The target is a MarR family transcriptional regulator from Abiotrophia, and the binder is a minibinder.

Target sequence: MTQSPIDRRYIRLWDQQVCLFECYARRVGLQGKSLVILLWLYHSPNGCLQGYLAEKTQSTKQVVHATIKSWLAKGYVSLCSNTQDKRQKKVCLTPEGLAFAEPIISRLHAMEQAALADFSEQELDQLVALSARYVTALEAQMKEMTL

Starting binder sequence: DDDDDDDDFELRWLQRFKEEQFLFFMRLKFIRISRIKKKAKKKGNGDADEKEIEKVENKYEKKFKILKNVFKRLIKLFKKR

Predicted complex (target, then binder):
Amino acid sequence: MTQSPIDRRYIRLWDQQVCLFECYARRVGLQGKSLVILLWLYHSPNGCLQGYLAEKTQSTKQVVHATIKSWLAKGYVSLCSNTQDKRQKKVCLTPEGLAFAEPIISRLHAMEQAALADFSEQELDQLVALSARYVTALEAQMKEMTL
Amino acid sequence: DDDDDDDDFELRWLQRFKEEQFLFFMRLKFIRISRIKKKAKKKGNGDADEKEIEKVENKYEKKFKILKNVFKRLIKLFKKR
């Protein structure tokens, strides 16, 4: 696994992508995890449960709760009633939160669209499929090692 | 109860790699949704793409479930050592 030169380059490319994302977050005054939470909320006009945000952002519940608490105090989010789950409320961007998010998310999307301008939908499907295929193959090898 | 001490380098790597895959899939999903919205504006048909957006959302939700399940099992395998 870690012995192949291609494995090391592959891992470094993934690390570089995350570093670029976090660099952008810092430039717009956010932590990387906060930017990911903002992205999910921006694309979820009906709101997100905090558990869902924690899962999708790969953040602890504590990190998500702290971010939401901060944005509640700033008026960027509100808690919406969830008729399906009476114990949990969805987090929604307010109009003020949307105005805060719009320039940040729009610039990010513009940069990403420009970077992927020459990629077809089929090529994007291949990127996802090859990544998932690699992860699945790694799982199979790890199962053999545990035996 | 300290399963993540200093000699669990492989487990830390696996957890980081999981985060990277989720972030990548999330960004690609939102880029594809943005492409659909941009195409609708160009044609002057702002609401016609809700079904296409839902298709992308459902496709990526399946991918997130695969990632979640695979990494859950991988992390469990590393912790059994």

Every structure and every binding outcome described here was computed by a model, and none was measured in a laboratory.

## Trial 1: F17Q/I31V

The starting design served as the first baseline, and both mutations fell in the binder's helix 2. F17 lay against the target's Y10, W14, Y134 and V135. I31 rested on the target's E112 and L116, and its backbone hydrogen-bonded to Q113.

The pair was predicted to be neutral, so the baseline did not change. Q17 kept only a slight contact, with the target's I11, while V31 still sat against E112, Q113 and L116. Valine is only a little smaller than isoleucine, which probably explains why that contact survived. The loss of F17's aromatic contacts had no visible cost in the model, though a pair tested together could hide opposing effects.

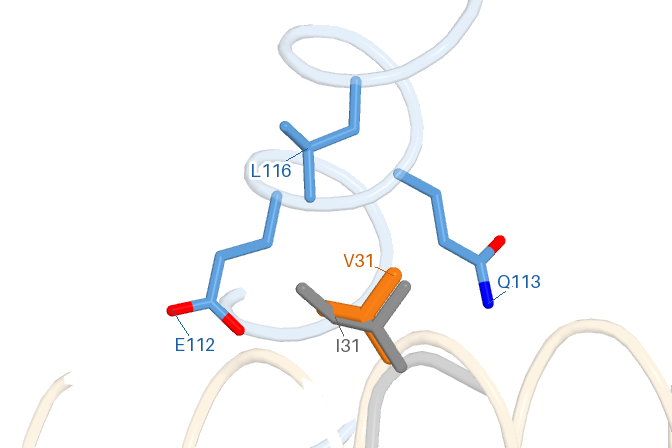
I31V in close-up, with the old side chain in gray, the new one in orange and the target's E112, Q113 and L116 in blue. These views use one predicted model apiece and draw its polar contacts as dashes; the text follows the consensus of the predictions, so the two can differ.

## Trial 2: K18R

K18, also in helix 2, hydrogen-bonded to the target's loop residue Q58 and lay alongside it. The mutation exchanged one long, positively charged side chain for another.

By the model, this design was neither more nor less likely to bind, and the baseline stayed in place. R18 made the same hydrogen bond and the same contact with Q58. The likely reason is simple: charge and approximate length were both preserved.

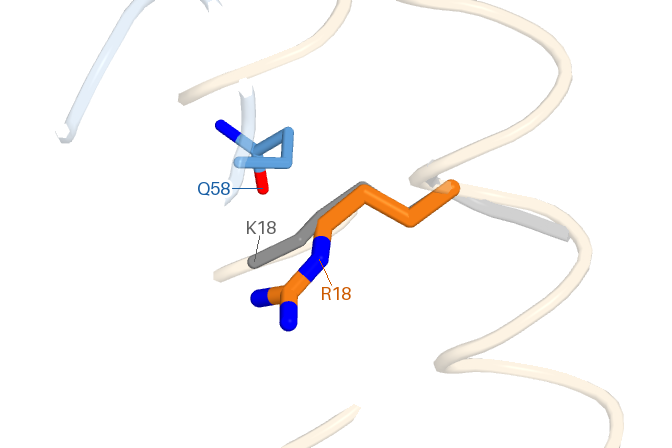
K18R in close-up, beside the target's Q58.

## Trial 3: K59R

This mutation moved to the binder's helix 3, where K59 formed a salt bridge with the target's D125. Arginine carries the same positive charge, so the question was whether the pairing would carry over.

The change was computed to be neutral, and the baseline was kept. The salt bridge itself did not carry over, since R59 made only a light contact with D125. The inference is that this particular charge pair contributed little to the predicted binding.

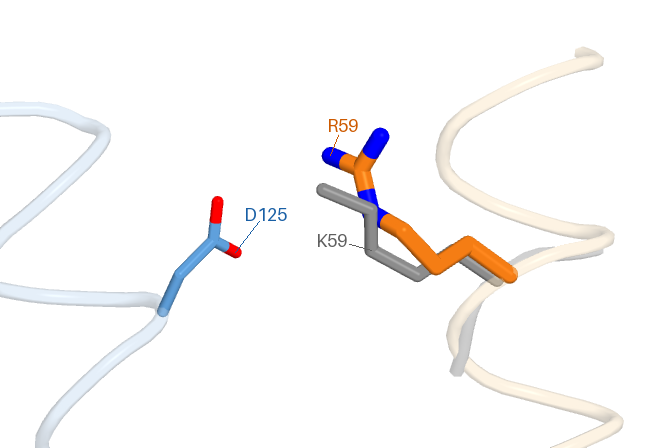
K59R in close-up, with the target's D125.

## Trial 4: F30L/R35F

Both residues sat in helix 2. F30 lay against the target's L39, W40 and H43. R35 was busier: it hydrogen-bonded to Q113, its side chain hydrogen-bonded to the backbone of L116 and F119, and it formed a salt bridge with E121.

The double mutation was predicted to be strongly deleterious, and the baseline stood. The model could not place either new side chain with confidence, so there are no reliable new contacts to describe. Phenylalanine has neither the charge nor the hydrogen-bonding groups of arginine, which probably hurt at position 35. Leucine also removed an aromatic ring at position 30, and this trial cannot divide the damage between the two.

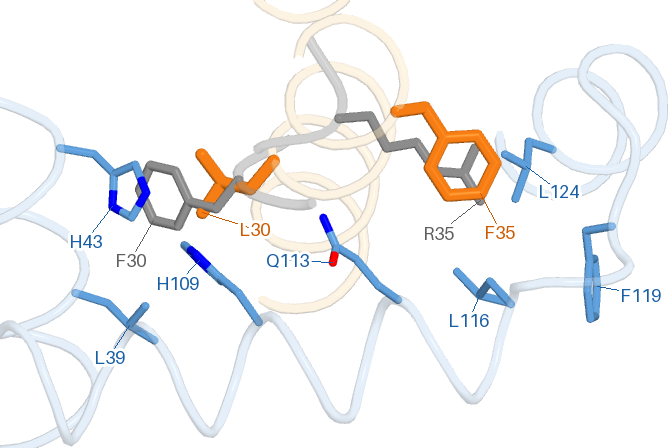
F30L/R35F in close-up, among the target's L39, H43, H109, Q113, L116, F119 and L124.

## Trial 5: V70K

V70, in helix 3, rested on the target's V135 and E139. The mutation put a long, charged side chain in place of a small, greasy one.

The modelled interaction was about as strong as before, and the baseline remained. K70 still lay against V135 and gained a hydrogen bond to T136, while the binder's L77 lost its contact with the target's M142. Much of lysine's side chain is hydrocarbon, which may be how it kept company with V135.

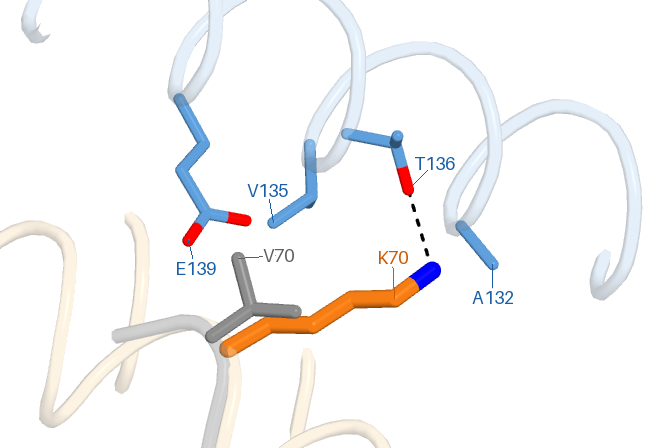
V70K in close-up, near the target's A132, V135, T136 and E139.

## Trial 6: R16K/E19N

Back in helix 2, R16 formed a salt bridge with the target's D15. E19 formed one with K33 and also touched Q58. The first mutation kept its charge, and the second gave its charge up.

Together they were predicted to be neutral, leaving the baseline as it was. K16 preserved the bridge to D15, as expected from its matching charge. N19, being uncharged, could not form a salt bridge and made only faint contact with K33 and Q58. The E19 to K33 pairing therefore does not look essential in the model, although the two mutations were not tested apart.

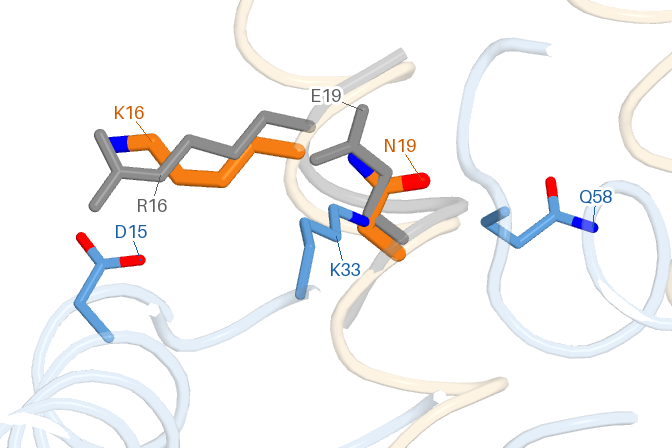
R16K/E19N in close-up, with the target's D15, K33 and Q58.

## Trial 7: E61D

E61, in helix 3, formed a salt bridge with the target's K56. Aspartate has the same negative charge on a shorter side chain.

The model expected no real change in binding, and the baseline carried on. D61 only grazed K56, and the salt bridge was gone, probably because the side chain was shorter. Elsewhere, the binder's I31 picked up a contact with the target's H109. Whether that offset the lost bridge is unclear.

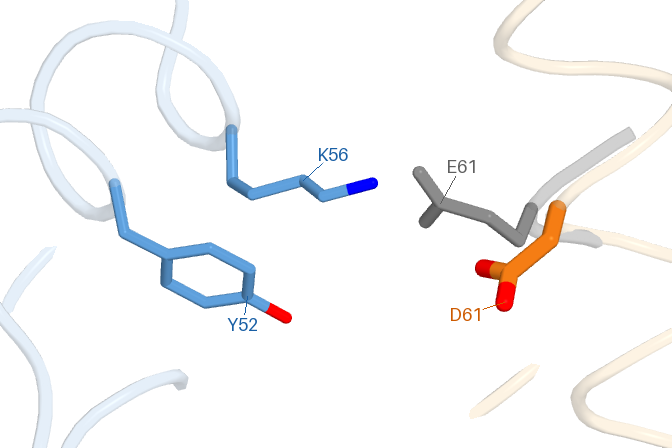
E61D in close-up, near the target's Y52 and K56.

## Trial 8: K18S/R32G

Both of these helix 2 residues were positively charged. K18 hydrogen-bonded to the target's Q58 and lay along it. R32 made salt bridges with E121 and D125, hydrogen-bonded to the backbone of E121, and rested on L124.

This pair was predicted to impair binding, by a plain margin, and the baseline was retained. Neither replacement could be placed reliably, so the new contacts remain unknown. Glycine has no side chain with which to replace R32's interactions, which is a likely part of the problem. The share that belongs to K18S cannot be isolated.

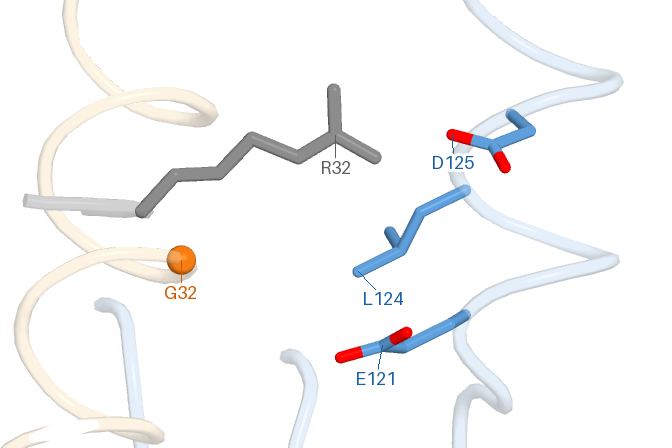
R32G in close-up, beside the target's E121, L124 and D125.

## Trial 9: M26T

M26, in helix 2, rested on the target's V36, L39 and W40. Threonine is smaller and carries a hydroxyl group.

The mutation was predicted to be strongly beneficial, and the baseline now carried T26. The new residue gave up V36 and L39 but stayed against W40 and gained a hydrogen bond to it. The binder's F22 also gained a contact with the target's K56, while R32 lost its hydrogen bond to the backbone of E121. The bond to W40 is a plausible reason for the gain, since methionine's side chain has no hydroxyl to offer. The contacts alone do not account for so large an effect.

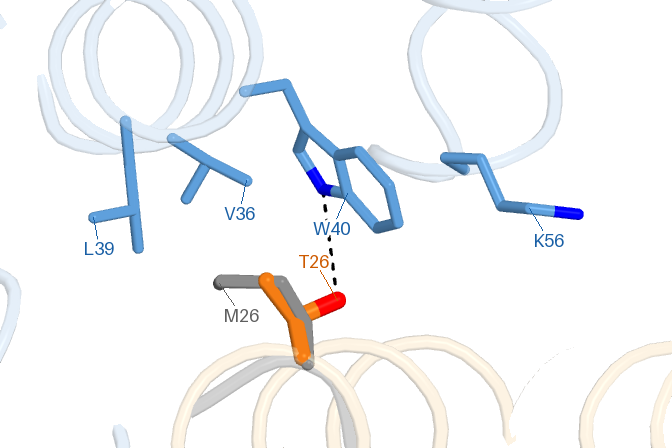
M26T in close-up, with the target's V36, L39, W40 and K56.

## Trial 10: L74M

L74, in helix 3, touched the target's E139 and M142. Methionine is also hydrophobic, but longer and more flexible.

This design was more likely to bind, by the model, and it became the baseline. M74 kept E139 and M142 and added L138. The longer side chain's extra reach over a greasy part of the target is the probable reason.

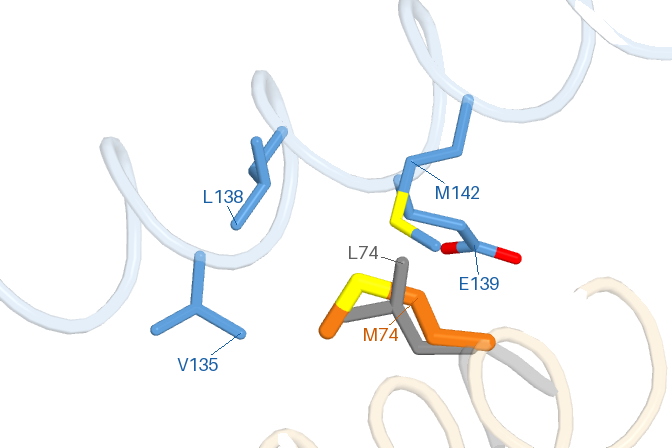
L74M in close-up, among the target's V135, L138, E139 and M142.

## Trial 11: F30L/R35K

Positions 30 and 35 came up again, this time with lysine at 35. In the current baseline, F30 still lay against the target's L39, W40 and H43. R35 touched Q113, hydrogen-bonded through its side chain to the backbone of L116 and F119, and formed a salt bridge with E121.

The modelled interaction became much weaker, and the baseline was unchanged. L30 kept L39 and H43 but lost W40, while K35 had only a marginal contact with Q113. Other binder residues shifted too: F17 gained I11, R27 gained a contact with E112 and L28 gained L124. Against that, F22 lost K56, T26 lost its hydrogen bond to W40, and R32 no longer lay against E121. Positive charge alone apparently did not reproduce what R35 was doing, but F30L may share the blame.

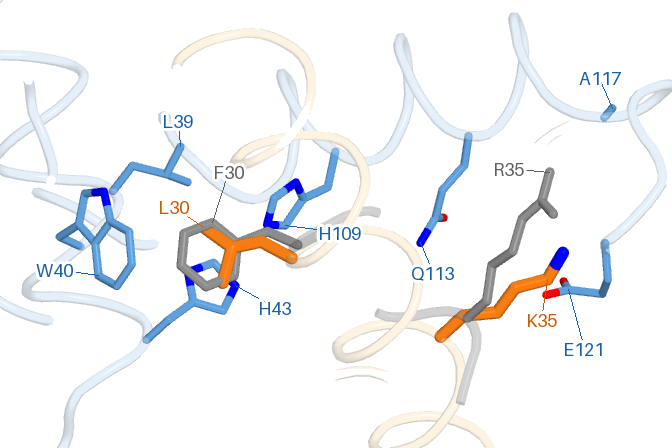
F30L/R35K in close-up, with the target's L39, W40, H43, H109, Q113, A117 and E121.

## Trial 12: F64I

F64, in helix 3, sat against the target's W40 and K56. Isoleucine stays hydrophobic but has no aromatic ring.

The single mutation was predicted to be highly deleterious, so the baseline held. I64 made no lasting contact with the target. Around it, K18 and E19 no longer rested on Q58, and F22 lost K56. R32 did regain its hydrogen bond to the backbone of E121, and L67 gained A132. The likely cause is the loss of a broad aromatic surface facing W40 and K56.

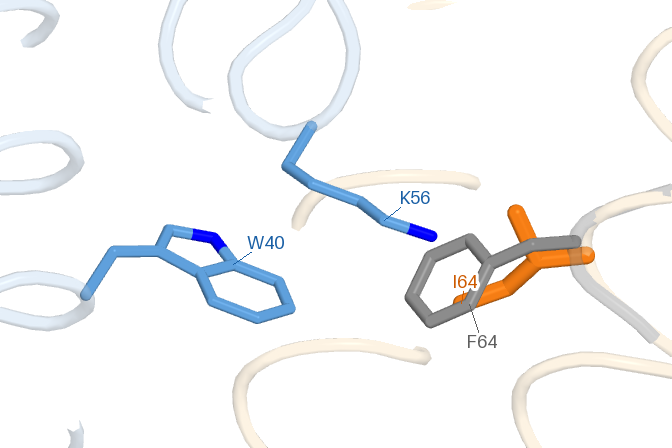
F64I in close-up, beside the target's W40 and K56.

## Trial 13: K18R/S34D

K18 was still bound to the target's Q58 by a hydrogen bond and close contact. S34, further along helix 2, lay against H109 and hydrogen-bonded to Q113. The second mutation introduced a negative charge.

The pair was computed to be favorable, by a plain margin, and both mutations entered the baseline. The contacts do not explain the gain: R18 engaged Q58 just as lysine had, and D34 kept both H109 and Q113. K18R alone had been neutral on an earlier baseline, which points toward S34D, but S34D was not tested by itself.

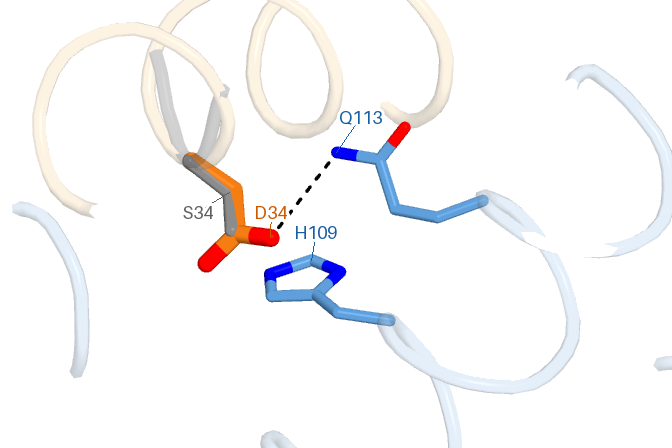
S34D in close-up, with the target's H109 and Q113.

## Trial 14: R35Q

This trial changed position 35 alone. R35 hydrogen-bonded to the target's Q113 and lay against it, and its side chain hydrogen-bonded to the backbone of L116 and F119. Glutamine is polar but shorter and uncharged.

R35Q was predicted to impair binding, plainly though not drastically, and the baseline was kept. Q35 had only a weak contact with Q113, and the bonds to L116 and F119 disappeared. F25 also lost S131, I31 lost its backbone hydrogen bond to Q113, and R32 moved off E121, while Q21 gained V135. The shorter side chain probably could not cover arginine's several partners.

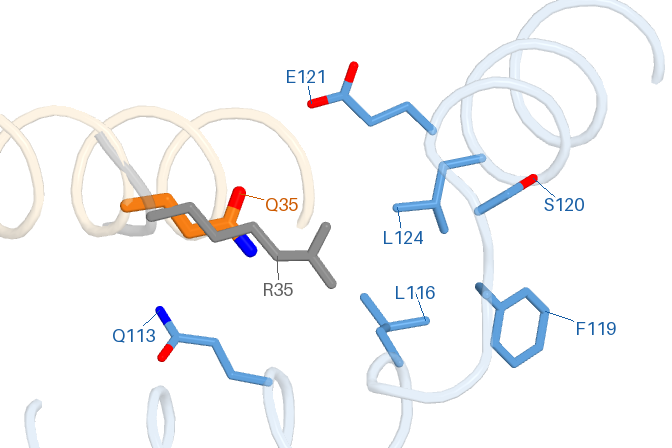
R35Q in close-up, near the target's Q113, L116, F119, S120, E121 and L124.

## Trial 15: V70S

V70 now rested on the target's V135, T136 and E139. Serine is smaller and polar.

The outcome was predicted to be neutral, and the baseline was not replaced. S70 exchanged those contacts for a hydrogen bond to E139. Two helix 3 neighbors moved in, I66 against A132 and L67 against V135, which may have made up for the lost hydrophobic contact.

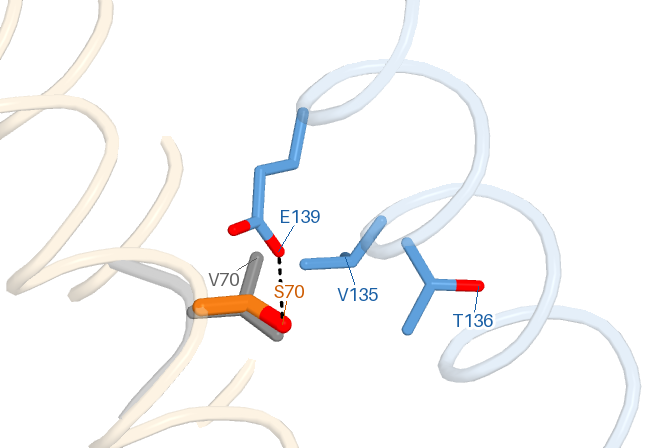
V70S in close-up, with the target's V135, T136 and E139.

## Trial 16: R27K/F71W

R27, in helix 2, lay against the target's F21 and formed a salt bridge with E112. F71, in helix 3, rested on V135. Both mutations were conservative on paper: one kept the charge, the other kept an aromatic ring.

Even so, the design was far less likely to bind, by the model, and the baseline survived. K27 held on to F21 and the E112 bridge, and W71 still met V135, so the direct contacts do not explain the drop. Farther away, F17 lost Y10, L28 lost V128 and K29 lost W40, while L14 gained M142. Tryptophan's greater bulk might have disturbed the fit, but nothing here separates the two mutations.

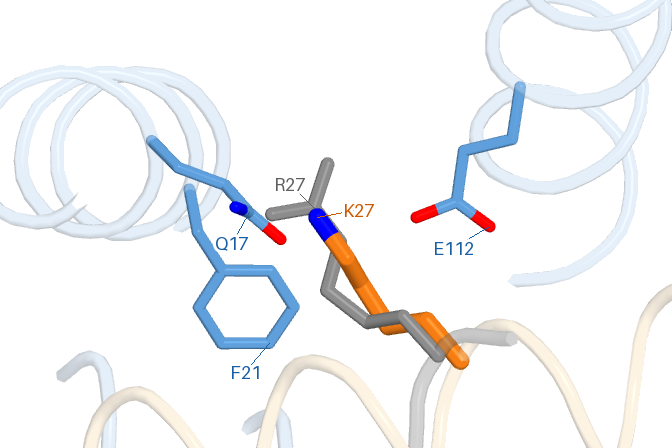
R27K in close-up, beside the target's Q17, F21 and E112.

## Trial 17: K43E

K43, in helix 2, made no lasting contact with the target. The mutation reversed its charge.

Binding was predicted to be unaffected, and the baseline stayed. E43 did not engage the target either, so there was probably little for the new charge to act on.

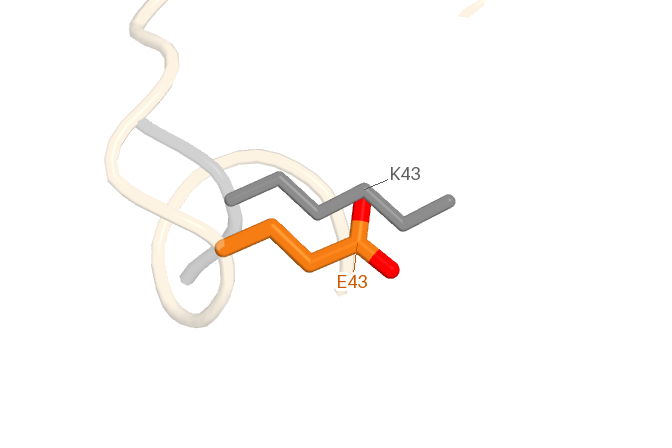
K43E in close-up, where no target residue lies near enough to be drawn.

## Trial 18: I66L/V70S

V70S returned with a partner in helix 3. I66 had only slight contact with the target's A132 and T136, while V70 rested on V135, T136 and E139.

The combination was predicted to be neutral, and the baseline was left alone. L66 settled more firmly against A132, S70 again hydrogen-bonded to E139, and L67 gained V135. These modest rearrangements appear to have balanced out.

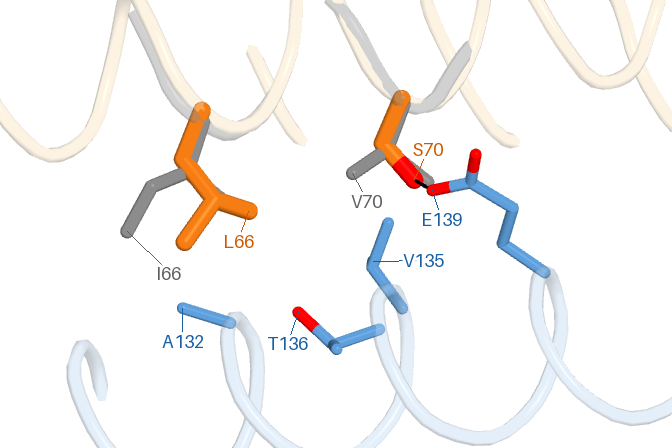
I66L/V70S in close-up, among the target's A132, V135, T136 and E139.

## The final design

The best design was the baseline set in trial 13. It carried K18R, M26T, S34D and L74M, and was predicted to bind far better than the starting design.

Final binder sequence: DDDDDDDDFELRWLQRFREEQFLFFTRLKFIRIDRIKKKAKKKGNGDADEKEIEKVENKYEKKFKILKNVFKRMIKLFKKR

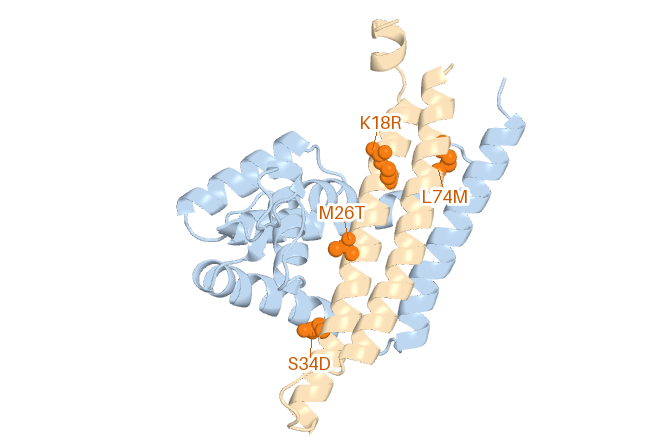
The whole final complex, with the target in pale blue, the binder in pale orange and the side chains that differ from the start as orange spheres.

## What this target wants from a binder

The predictions favor an aromatic side chain at position 64, facing the target's W40 and K56. Position 26, next to the same tryptophan, favored a small residue able to hydrogen-bond over a larger greasy one. F30 also meets W40, and keeping it looks prudent, but it was changed only alongside R35.

At position 35 the predictions favor arginine, which reaches Q113 and the backbone of L116 and F119. Glutamine alone was predicted to be worse, and lysine and phenylalanine fared badly in company with F30L. Near the target's L138, E139 and M142, a long, flexible hydrophobic side chain at position 74 was favored. Aspartate at 34 is promising but unproven on its own.

Other positions were forgiving. Position 70 accepted valine, lysine or serine, position 18 accepted lysine or arginine, and the salt bridges from K59 and E61 could be lost at no predicted cost. A salt bridge on this target is therefore not valuable merely because it exists.

What to avoid, as far as the predictions go, is trimming the aromatic contact at 64 or replacing R35. Changing R32 together with K18, or R27 together with F71, also carries risk, though which member of each pair matters remains open.